An arginine on a strand of the PTS system fructose-like EIIB component 2 from Escherichia coli O6:H1 sat at the middle of this site, offering an antibody Fv both its backbone and its charged side chain. On one side lay a pair of glutamates, and on the other a nonpolar patch rimmed by basic residues. All structures and binding effects here were computed, and would need experiments to confirm them.

Target sequence: MTKIIAVTACPSGVAHTYMAAEALESAAKAKGWEVKVETQGSIGLENELTAEDVASADMVILTKDIGIKFEERFAGKTIVRVNISDAVKRADAIMSKIEAHLAQTA

Starting Fv: VH: EVQLVESGGGLVQPGGSLRLSCAASGFKIEFNEMNWVRQAPGKGLEWVGQIESNFLDPTTHYAESVKGRFTISRDDSKNSLYLQMNSLKTEDTAVYYCARGGEFGEFGPDYWGQGTTVTVSS VL: DIVMTQTPLSLSVTPGQPASISCKSSQSLLKNNKKGSLNWVLQKPGQSPQRLIYETSNRDSGVPDRFSGSGSGTDFTLKISRVEAEDVGVYYCMQTLNLYTFGQGTKLEIK

Predicted complex (target, then binder):
């Protein structure tokens, strides 16, 4: 089973951070994939990714609008960068492109 | 292992065109920021332009000195980066390097190719 | 445009002695994480550039610990605690805050 992990953060640290997390989660679940999304919002890190989450993930999605804390956790993983507006509005397109990539490497 | 190999350099007259290629291996170009950097003979490094790592509609950015004349593109199926250079000037004479943005798509170029030489003279 | 100014432009050092290179930016390179968005790049004679230090003070893999970077905001320094023959080349600072801009380069030679 495909597992996606993600981290979302935005400059204001409020609505878009959580909207992106929800949209990515919903789009991955619609593909039948396991998904976990950490948010780095104004109140701090929530739903923090563990070492086990990272080790088992097939793809990592990071928002690029501001820097993600603790990115070194993802060394050696395949990382996809997205702006937060795409994560909110076009999460299904992101997941479809990931699906096409995974199909090529299978 | 990450490798970048530039090609397509040569001698061209002012006003001419040339297309440079950069073949990447050891990573997927479509997931990474990619840059062109040049170095005129006896001079320092000058950033030319980049294509962003943004997964869905990546955009390009250019130094003012080349804007409107140079175009960066990539072919994800060939894992290759291109620099189309039009309306070439003698000041475009340089070694051209392709460079990957950092391992996580951050912190600037971490791997550089060997370079390809472009000479613009009459 | 962010302007990067290096001093000195040329440096001649006795082997085993320290070397120091200054880089100043025309505006602050600080970002949310408080580290400056400043890299150091070395180009050895006849070779392609290689990144030495990223984000002010982080050494790349394989870079000897005699190299250290420091700085804040607009003022940055690369130090080599004991210069060796293999350290010859041109050192560039490079801002990474808004696209990329290189300093003029500092040529390091052994005397």
């Amino acid at each position: 089973m495909t597992k996606i992990i993600a981290v979302t953060a935005c400059p204001s640290g409020v609505a878009h951070t959580y909207m992106a997390a929800e949209a990515l989660e919903s789009a991955a679940k619609a593909k039948g994939w396991e998904v976990k999304v950490e948010t780095q919002g104004s109140i701090g890190l929530e739903n923090e990714l563990t070492a086990e989450d990272v080790a088992s993930a097939d793809m990592v999605i990071l928002t690029k609008d501001i820097g993600i804390k603790f990115e070194e956790r993802f060394a050696g993983k395949t990382i996809v960068r997205v702006n937060i507006s795409d994560a909110v509005k076009r999460a299904d397109a992101i997941m479809s492109k990931i699906e096409a990539h995974l199909a090529q490497t299978a | 292992e990450v490798q970048l190999v530039e090609s397509g350099g040569g001698l061209v007259q002012p006003g001419g065109s040339l297309r440079l290629s950069c073949a990447a291996s050891g990573f997927k170009i479509e997931f990474n920021e990619m840059n062109w950097v040049r170095q005129a003979p006896g001079k320092g490094l000058e950033w030319v332009g980049q294509i962003e790592s943004n997964f869905l509609d990546p955009t390009t950015h250019y130094a003012e000195s080349v804007k409107g004349r140079f175009t960066i593109s990539r072919d994800d199926s060939k894992n290759s980066l291109y620099l189309q250079m039009n309306s070439l000037k003698t000041e475009d004479t340089a070694v051209y390097y392709c460079a990957r943005g950092g391992e996580f798509g951050e912190f600037g170029p971490d791997y550089w190719g060997q370079g390809t030489t472009v000479t613009v003279s009459s | 445009d962010i302007v990067m100014t290096q001093t000195p432009l040329s440096l001649s050092v006795t082997p085993g002695q320290p070397a120091s290179i200054s880089c100043k930016s025309s505006q602050s390179l600080l970002k949310n994480n408080k580290k400056g968005s400043l890299n150091w790049v070395l180009q050895k004679p006849g070779q392609s550039p290689q990144r030495l230090i990223y984000e002010t003070s982080n050494r790349d893999s394989g870079v000897p610990d005699r190299f250290s970077g420091s700085g804040s905001g607009t003022d940055f320094t690369l130090k080599i605690s004991r210069v060796e023959a293999e350290d010859v080349g041109v050192y560039y600072c490079m801002q990474t805050l808004n696209l990329y801009t290189f300093g003029q380069g500092t040529k390091l030679e052994i005397k």

Numbering is sequential along each chain. Binder residues are marked heavy-chain or light-chain, and unmarked contact partners belong to the target. Each step was made from, and compared with, the best design so far, called the baseline.

Step 1 was heavy-chain F31->Y/F55->D/E106->D. The first phenylalanine had rested on T78, V80 and H101, the second on V80, I94, K97 and I98, and the glutamate had paired with R81. Predicted binding was far weaker. No reliable pose emerged, though placing a carboxylate on the nonpolar patch was plausibly costly.

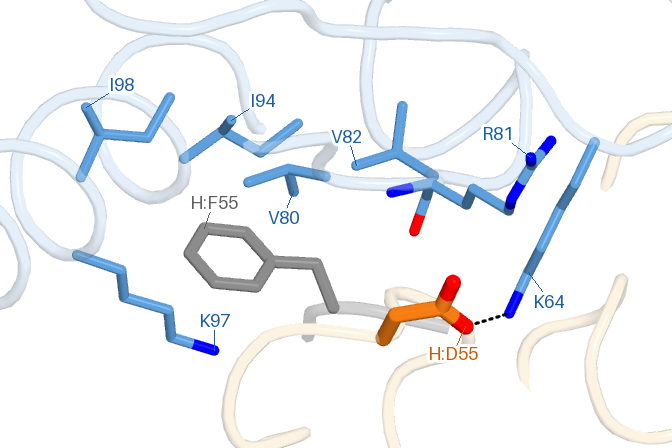
Heavy-chain F55->D, with the old side chain gray, the new one orange, and target residues including V80, I94 and K97 blue. In every panel, a dashed line is a polar contact in that particular model; the text counts only contacts that most of the models share.

Step 2, heavy-chain N54->R/F55->V/E106->Y, replaced an asparagine that touched K64 and hydrogen-bonded to the N83 backbone, the ring over V80, and the glutamate paired with R81. The variant was predicted to bind worse. Its placement was too uncertain to suggest which substitution mattered.

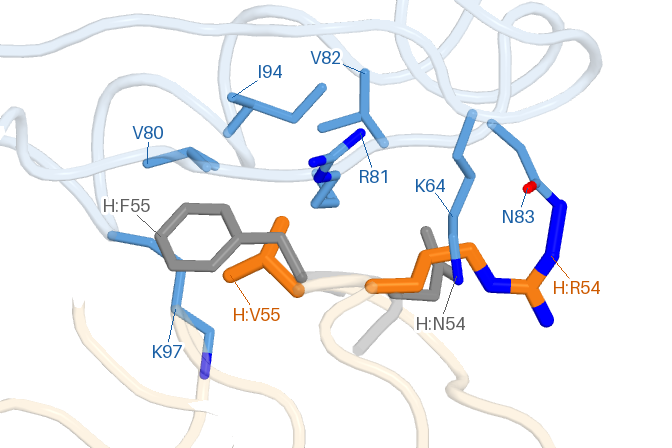
Heavy-chain N54->R/F55->V with target K64, V80 and N83.

Step 3 combined heavy-chain F31->L, at the ring against T78, V80 and H101, with light-chain N32->S, at a residue grazing I66. The pair was predicted to be neutral and was not kept. Leucine only brushed the ring's partners and serine made no lasting contact, suggesting that close packing here contributed little.

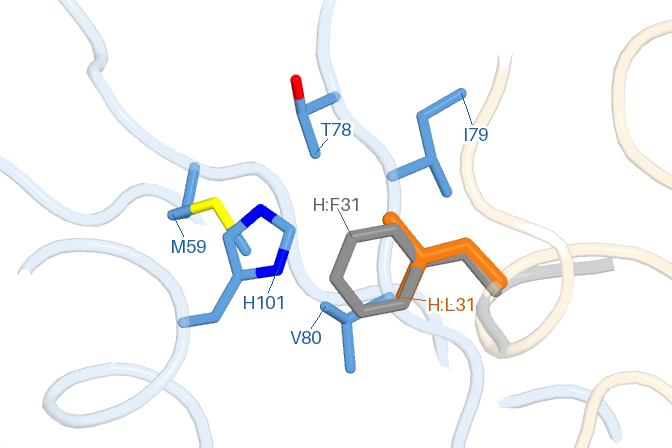
Heavy-chain F31->L with target T78, V80 and H101.

In step 4, heavy-chain K28->H/F104->V changed a lysine lying on H101 and a CDR-H3 ring contacting E72, F74, A75 and I79. Predicted binding was about the same, and the baseline stood. Histidine still met H101, while valine leaned on E71 and preserved a backbone hydrogen bond to R81, perhaps enough to compensate.

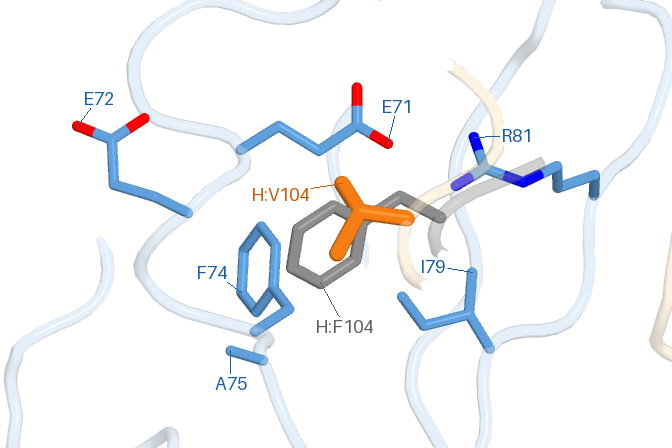
Heavy-chain F104->V with target E71, F74 and I79.

Step 5 introduced heavy-chain K28->R/E52->Y/N54->L. The lysine had touched H101, the glutamate had formed a salt bridge with K64, and the asparagine had met K64 and N83. This came out far behind in the prediction. Without a dependable pose, the loss of polar partners around K64 was only a possible cause.

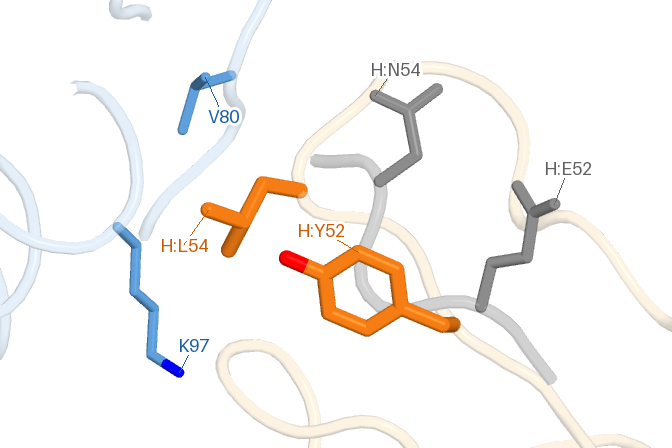
Heavy-chain E52->Y/N54->L with target V80 and K97, the old binder overlaid on the new pose.

Step 6 joined heavy-chain E52->D/S53->N to light-chain G36->T. The glutamate had paired with K64, the serine had skimmed K64 and R81, and the glycine had no regular partner. Predicted binding was far stronger, and this became the baseline. Aspartate scarcely reached K64, but asparagine hydrogen-bonded to it and lay against R81, while threonine stayed off the target. The amide's added reach may have helped, although no substitution was tested alone.

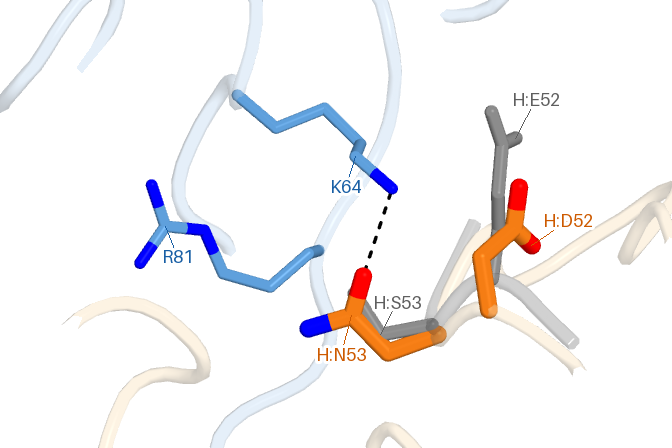
Heavy-chain E52->D/S53->N with target K64 and R81.

Step 7, heavy-chain I29->V/E103->Q, altered an isoleucine without stable target contact and a glutamate just reaching G76. The result was a better predicted binder and was carried forward. Valine also stayed clear, whereas glutamine hydrogen-bonded to the K77 and I79 backbones and, through its own backbone, to R81. Heavy-chain E30 gained a salt bridge with K97. An amide can donate hydrogen bonds to backbone carbonyls, as a carboxylate cannot, which probably suited this strand.

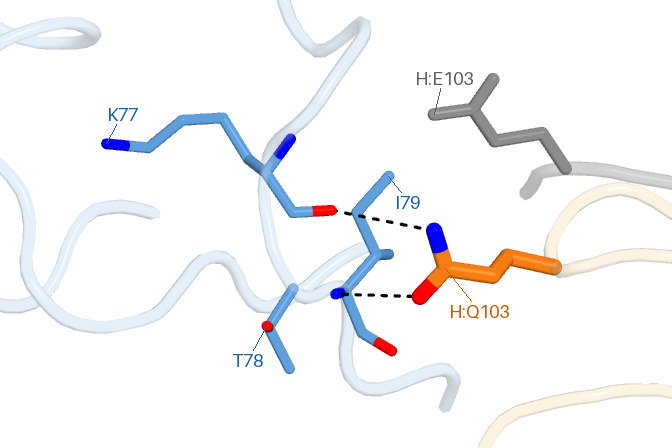
Heavy-chain E103->Q with target K77, T78 and I79, the old binder overlaid on the new pose.

Step 8 tried heavy-chain K28->A/F31->L/G102->A. The lysine had brushed H101 and Q104, the ring had rested on T78 and H101, and the glycine had no persistent contact. It came out about level in the prediction and was not adopted. The first two positions made only glancing contacts and the third none; added packing by heavy-chain F55 on V82 may have offset losses elsewhere.

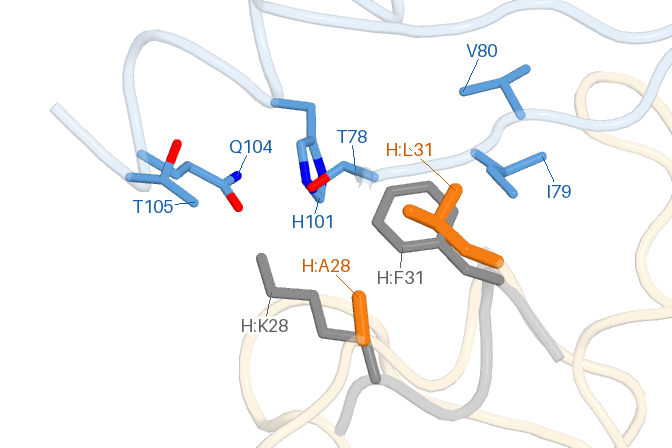
Heavy-chain K28->A/F31->L with target T78, H101 and Q104.

Step 9 was heavy-chain K28->N/N53->M/Q103->T, replacing the lysine near H101, the asparagine bonded to K64 and the glutamine bonded to the strand. The set was predicted to be deleterious. Methionine kept the R81 packing without the K64 bond, and threonine lost steady contact altogether, so the missing amide hydrogen bonds were a likely cause.

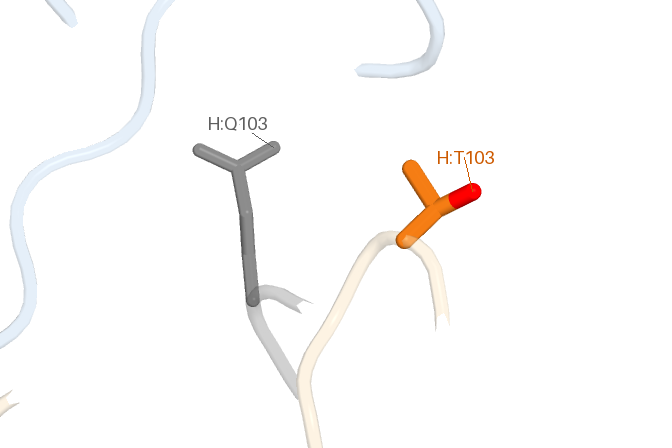
Heavy-chain Q103->T, the old binder overlaid on the new pose, with no target residue near enough to draw.

Step 10 made only heavy-chain K28->A/F31->L, at the lysine skimming H101 and Q104 and the ring on T78 and H101. Predicted binding hardly moved, leaving the baseline in place. Alanine grazed H101 and leucine packed against it, again suggesting a tolerant stretch of CDR-H1.

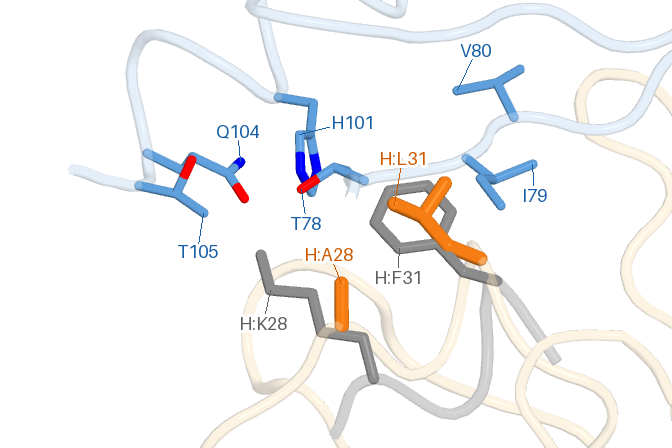
Heavy-chain K28->A/F31->L with target V80, H101 and Q104.

In step 11, heavy-chain F55->E/L56->I/F104->E changed the ring on the V80 patch, a leucine against D86, R90, A93 and I94, and the ring now on L62, E71 and I79. This was a far poorer predicted binder. The first glutamate paired with K97 but gave up I94, I98 and H101, isoleucine lost A93, and the second glutamate sat near E71. Reduced packing and charge repulsion probably outweighed the new salt bridge.

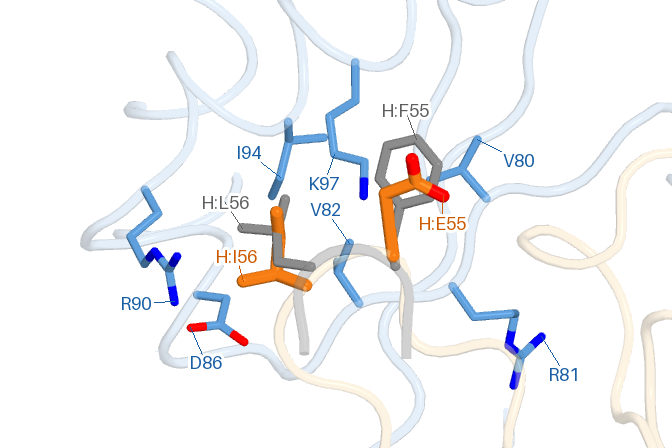
Heavy-chain F55->E/L56->I with target V80, R90, I94 and K97.

Step 12, heavy-chain N54->Q/F55->Y/Q103->W, enlarged an asparagine bonded to K64, the ring over V80 and the strand-binding glutamine. Predicted binding was weaker. The new glutamine bonded to N83, and tyrosine reached the K97 and I98 backbones but left I94. Tryptophan spread over E71, E72, F74, A75 and I79 without the strand hydrogen bonds, hinting that bulk could not replace them.

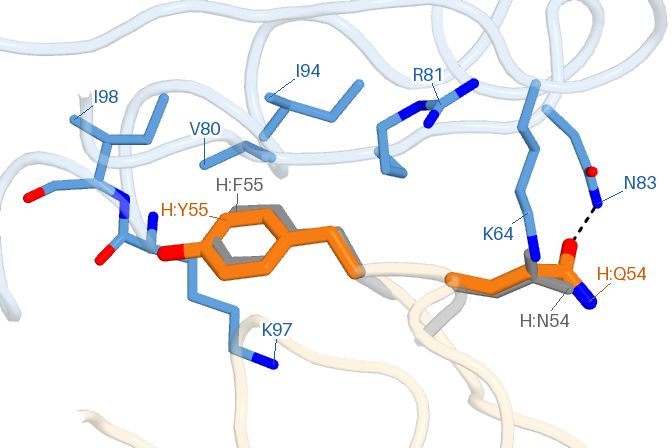
Heavy-chain N54->Q/F55->Y with target K64, N83, K97 and I98.

Step 13 brought in heavy-chain F55->V/E106->R/F107->K. The first ring had covered the V80 patch, the glutamate had sat near the like-charged E71, and the second ring had grazed E71. The design was predicted to bind slightly better and became the baseline. Valine retained V80, K97 and the backbone pairing with R81, arginine formed salt bridges with E71 and E72, and lysine found no steady partner. Turning repulsion into attraction may have more than paid for the smaller nonpolar contact.

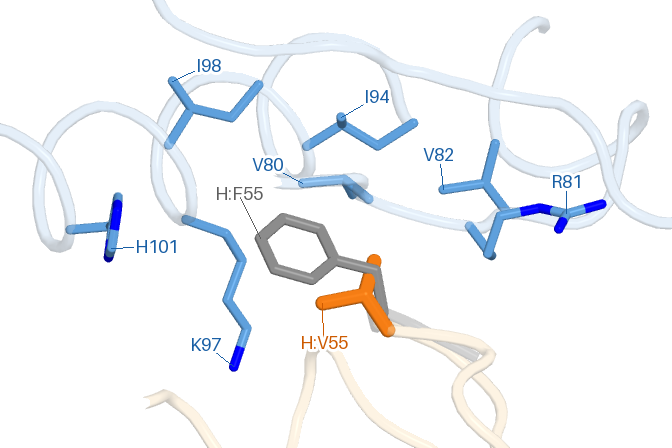
Heavy-chain F55->V with target V80, R81 and K97.

Step 14 applied heavy-chain N53->W/L56->N to the asparagine on R81 and the leucine along D86, R90, A93, I94 and K97. The prediction put it far behind. The pose shifted, with tryptophan on V80, V82 and K97 and the new asparagine holding only a backbone bond to K97. Added bulk and the loss of a nonpolar anchor could each have displaced CDR-H2.

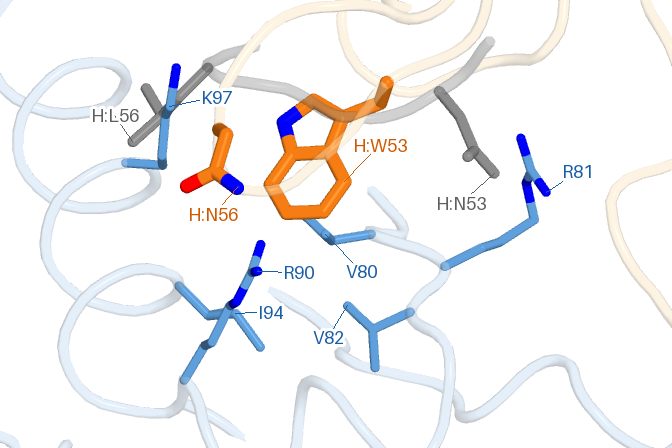
Heavy-chain N53->W/L56->N with target V80, I94 and K97, the old binder overlaid on the new pose.

Step 15 paired heavy-chain V55->F/K107->G with light-chain N32->S. Of the old residues, only the valine had steady contacts, with V80, R81 and K97. The variant was predicted to bind worse. The restored ring covered more of the patch and serine met I66, so these contacts did not explain the result; glycine may have loosened CDR-H3.

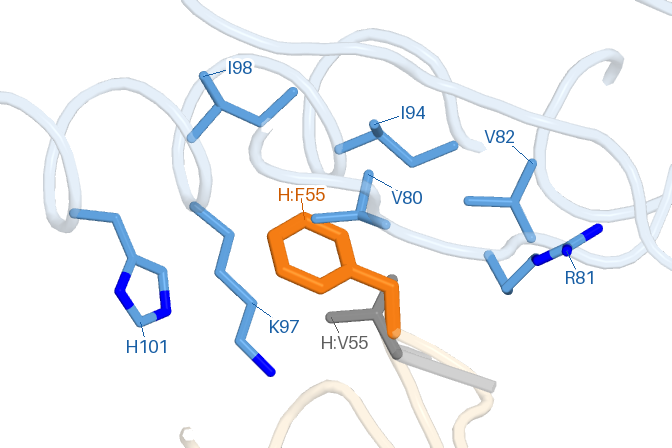
Heavy-chain V55->F with target V80, I94 and I98.

In step 16, heavy-chain K28->S/F104->L replaced a lysine hydrogen-bonded to Q104 and the ring on E71, F74, A75 and I79. It was a poorer predicted binder. Serine bonded to H101, leucine lost F74, and neighboring heavy-chain Q103 lost its bonds to the G76 and K77 backbones. Since valine had been tolerated in place of this ring, the disturbed neighbor may have mattered more than size.

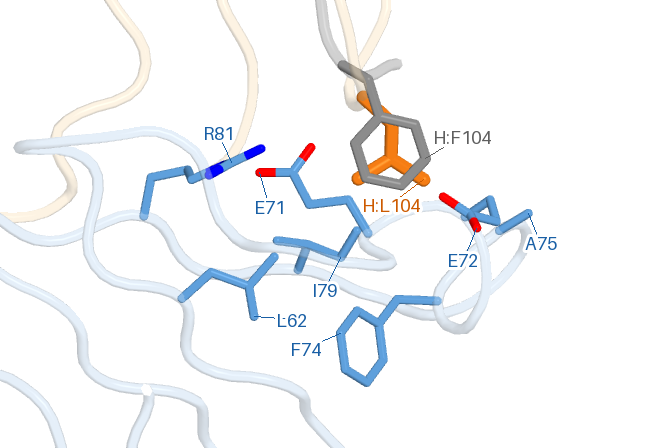
Heavy-chain F104->L with target E71, F74, A75 and I79.

Step 17 was heavy-chain F31->L/R106->K, at the ring on M59, T78, V80 and H101 and the arginine bridging E71 and E72. Together they were predicted to be deleterious. Leucine kept only V80, and lysine held neither glutamate. Because this leucine had appeared in neutral variants earlier, the lost salt bridges seemed the likelier cause.

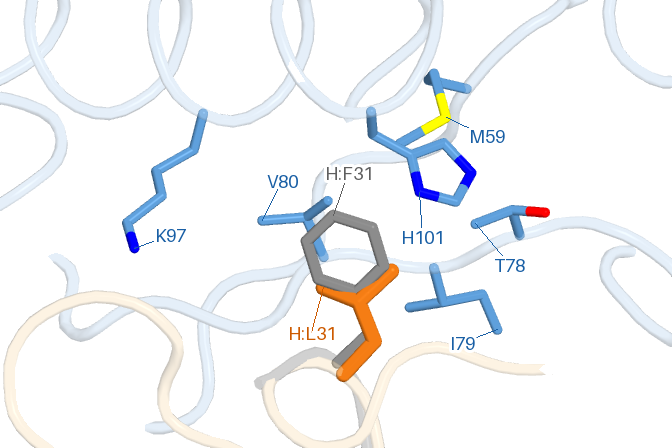
Heavy-chain F31->L with target M59, T78, V80 and H101.

The best design overall came from step 13 and was predicted to bind far better than the start, with a confidently modelled interface. It carried heavy-chain I29->V/E52->D/S53->N/F55->V/E103->Q/E106->R/F107->K and light-chain G36->T.

Final Fv: VH: EVQLVESGGGLVQPGGSLRLSCAASGFKVEFNEMNWVRQAPGKGLEWVGQIDNNVLDPTTHYAESVKGRFTISRDDSKNSLYLQMNSLKTEDTAVYYCARGGQFGRKGPDYWGQGTTVTVSS VL: DIVMTQTPLSLSVTPGQPASISCKSSQSLLKNNKKTSLNWVLQKPGQSPQRLIYETSNRDSGVPDRFSGSGSGTDFTLKISRVEAEDVGVYYCMQTLNLYTFGQGTKLEIK

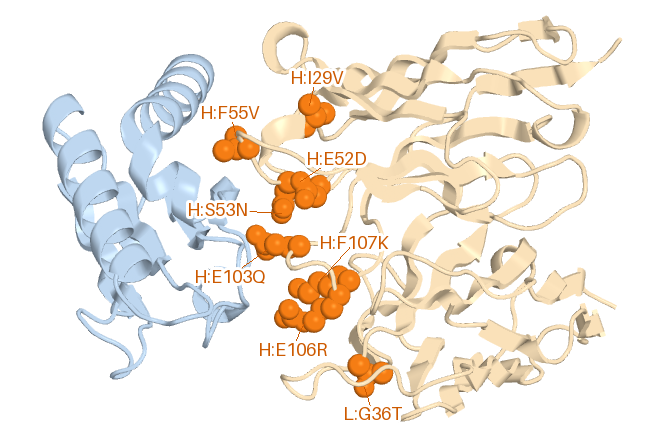
The whole final complex, with the target pale blue, the binder pale orange and side chains that differ from the start as orange spheres.

The predictions favored an interface carried by CDR-H2 and CDR-H3, though each preference was inferred from grouped substitutions. Around target K64, R81 and N83, they favored small polar residues: heavy-chain D52, N53 and N54. The V80 and I94 patch suited nonpolar ones, with valine or phenylalanine at heavy-chain 55 and leucine at 56. In CDR-H3, the preferred set was glutamine at heavy-chain 103 for the target backbone, a nonpolar residue at 104, most safely phenylalanine, and arginine at 106 for target E71 and E72. Heavy-chain 28 and 31 were more forgiving, and the light chain added little direct contact beyond a salt bridge from light-chain K35 to target E72. The predictions disfavored designs with acids at heavy-chain 55 or 104, bulky residues at 53, asparagine at 56, no amide at 103, or lysine in place of arginine at 106.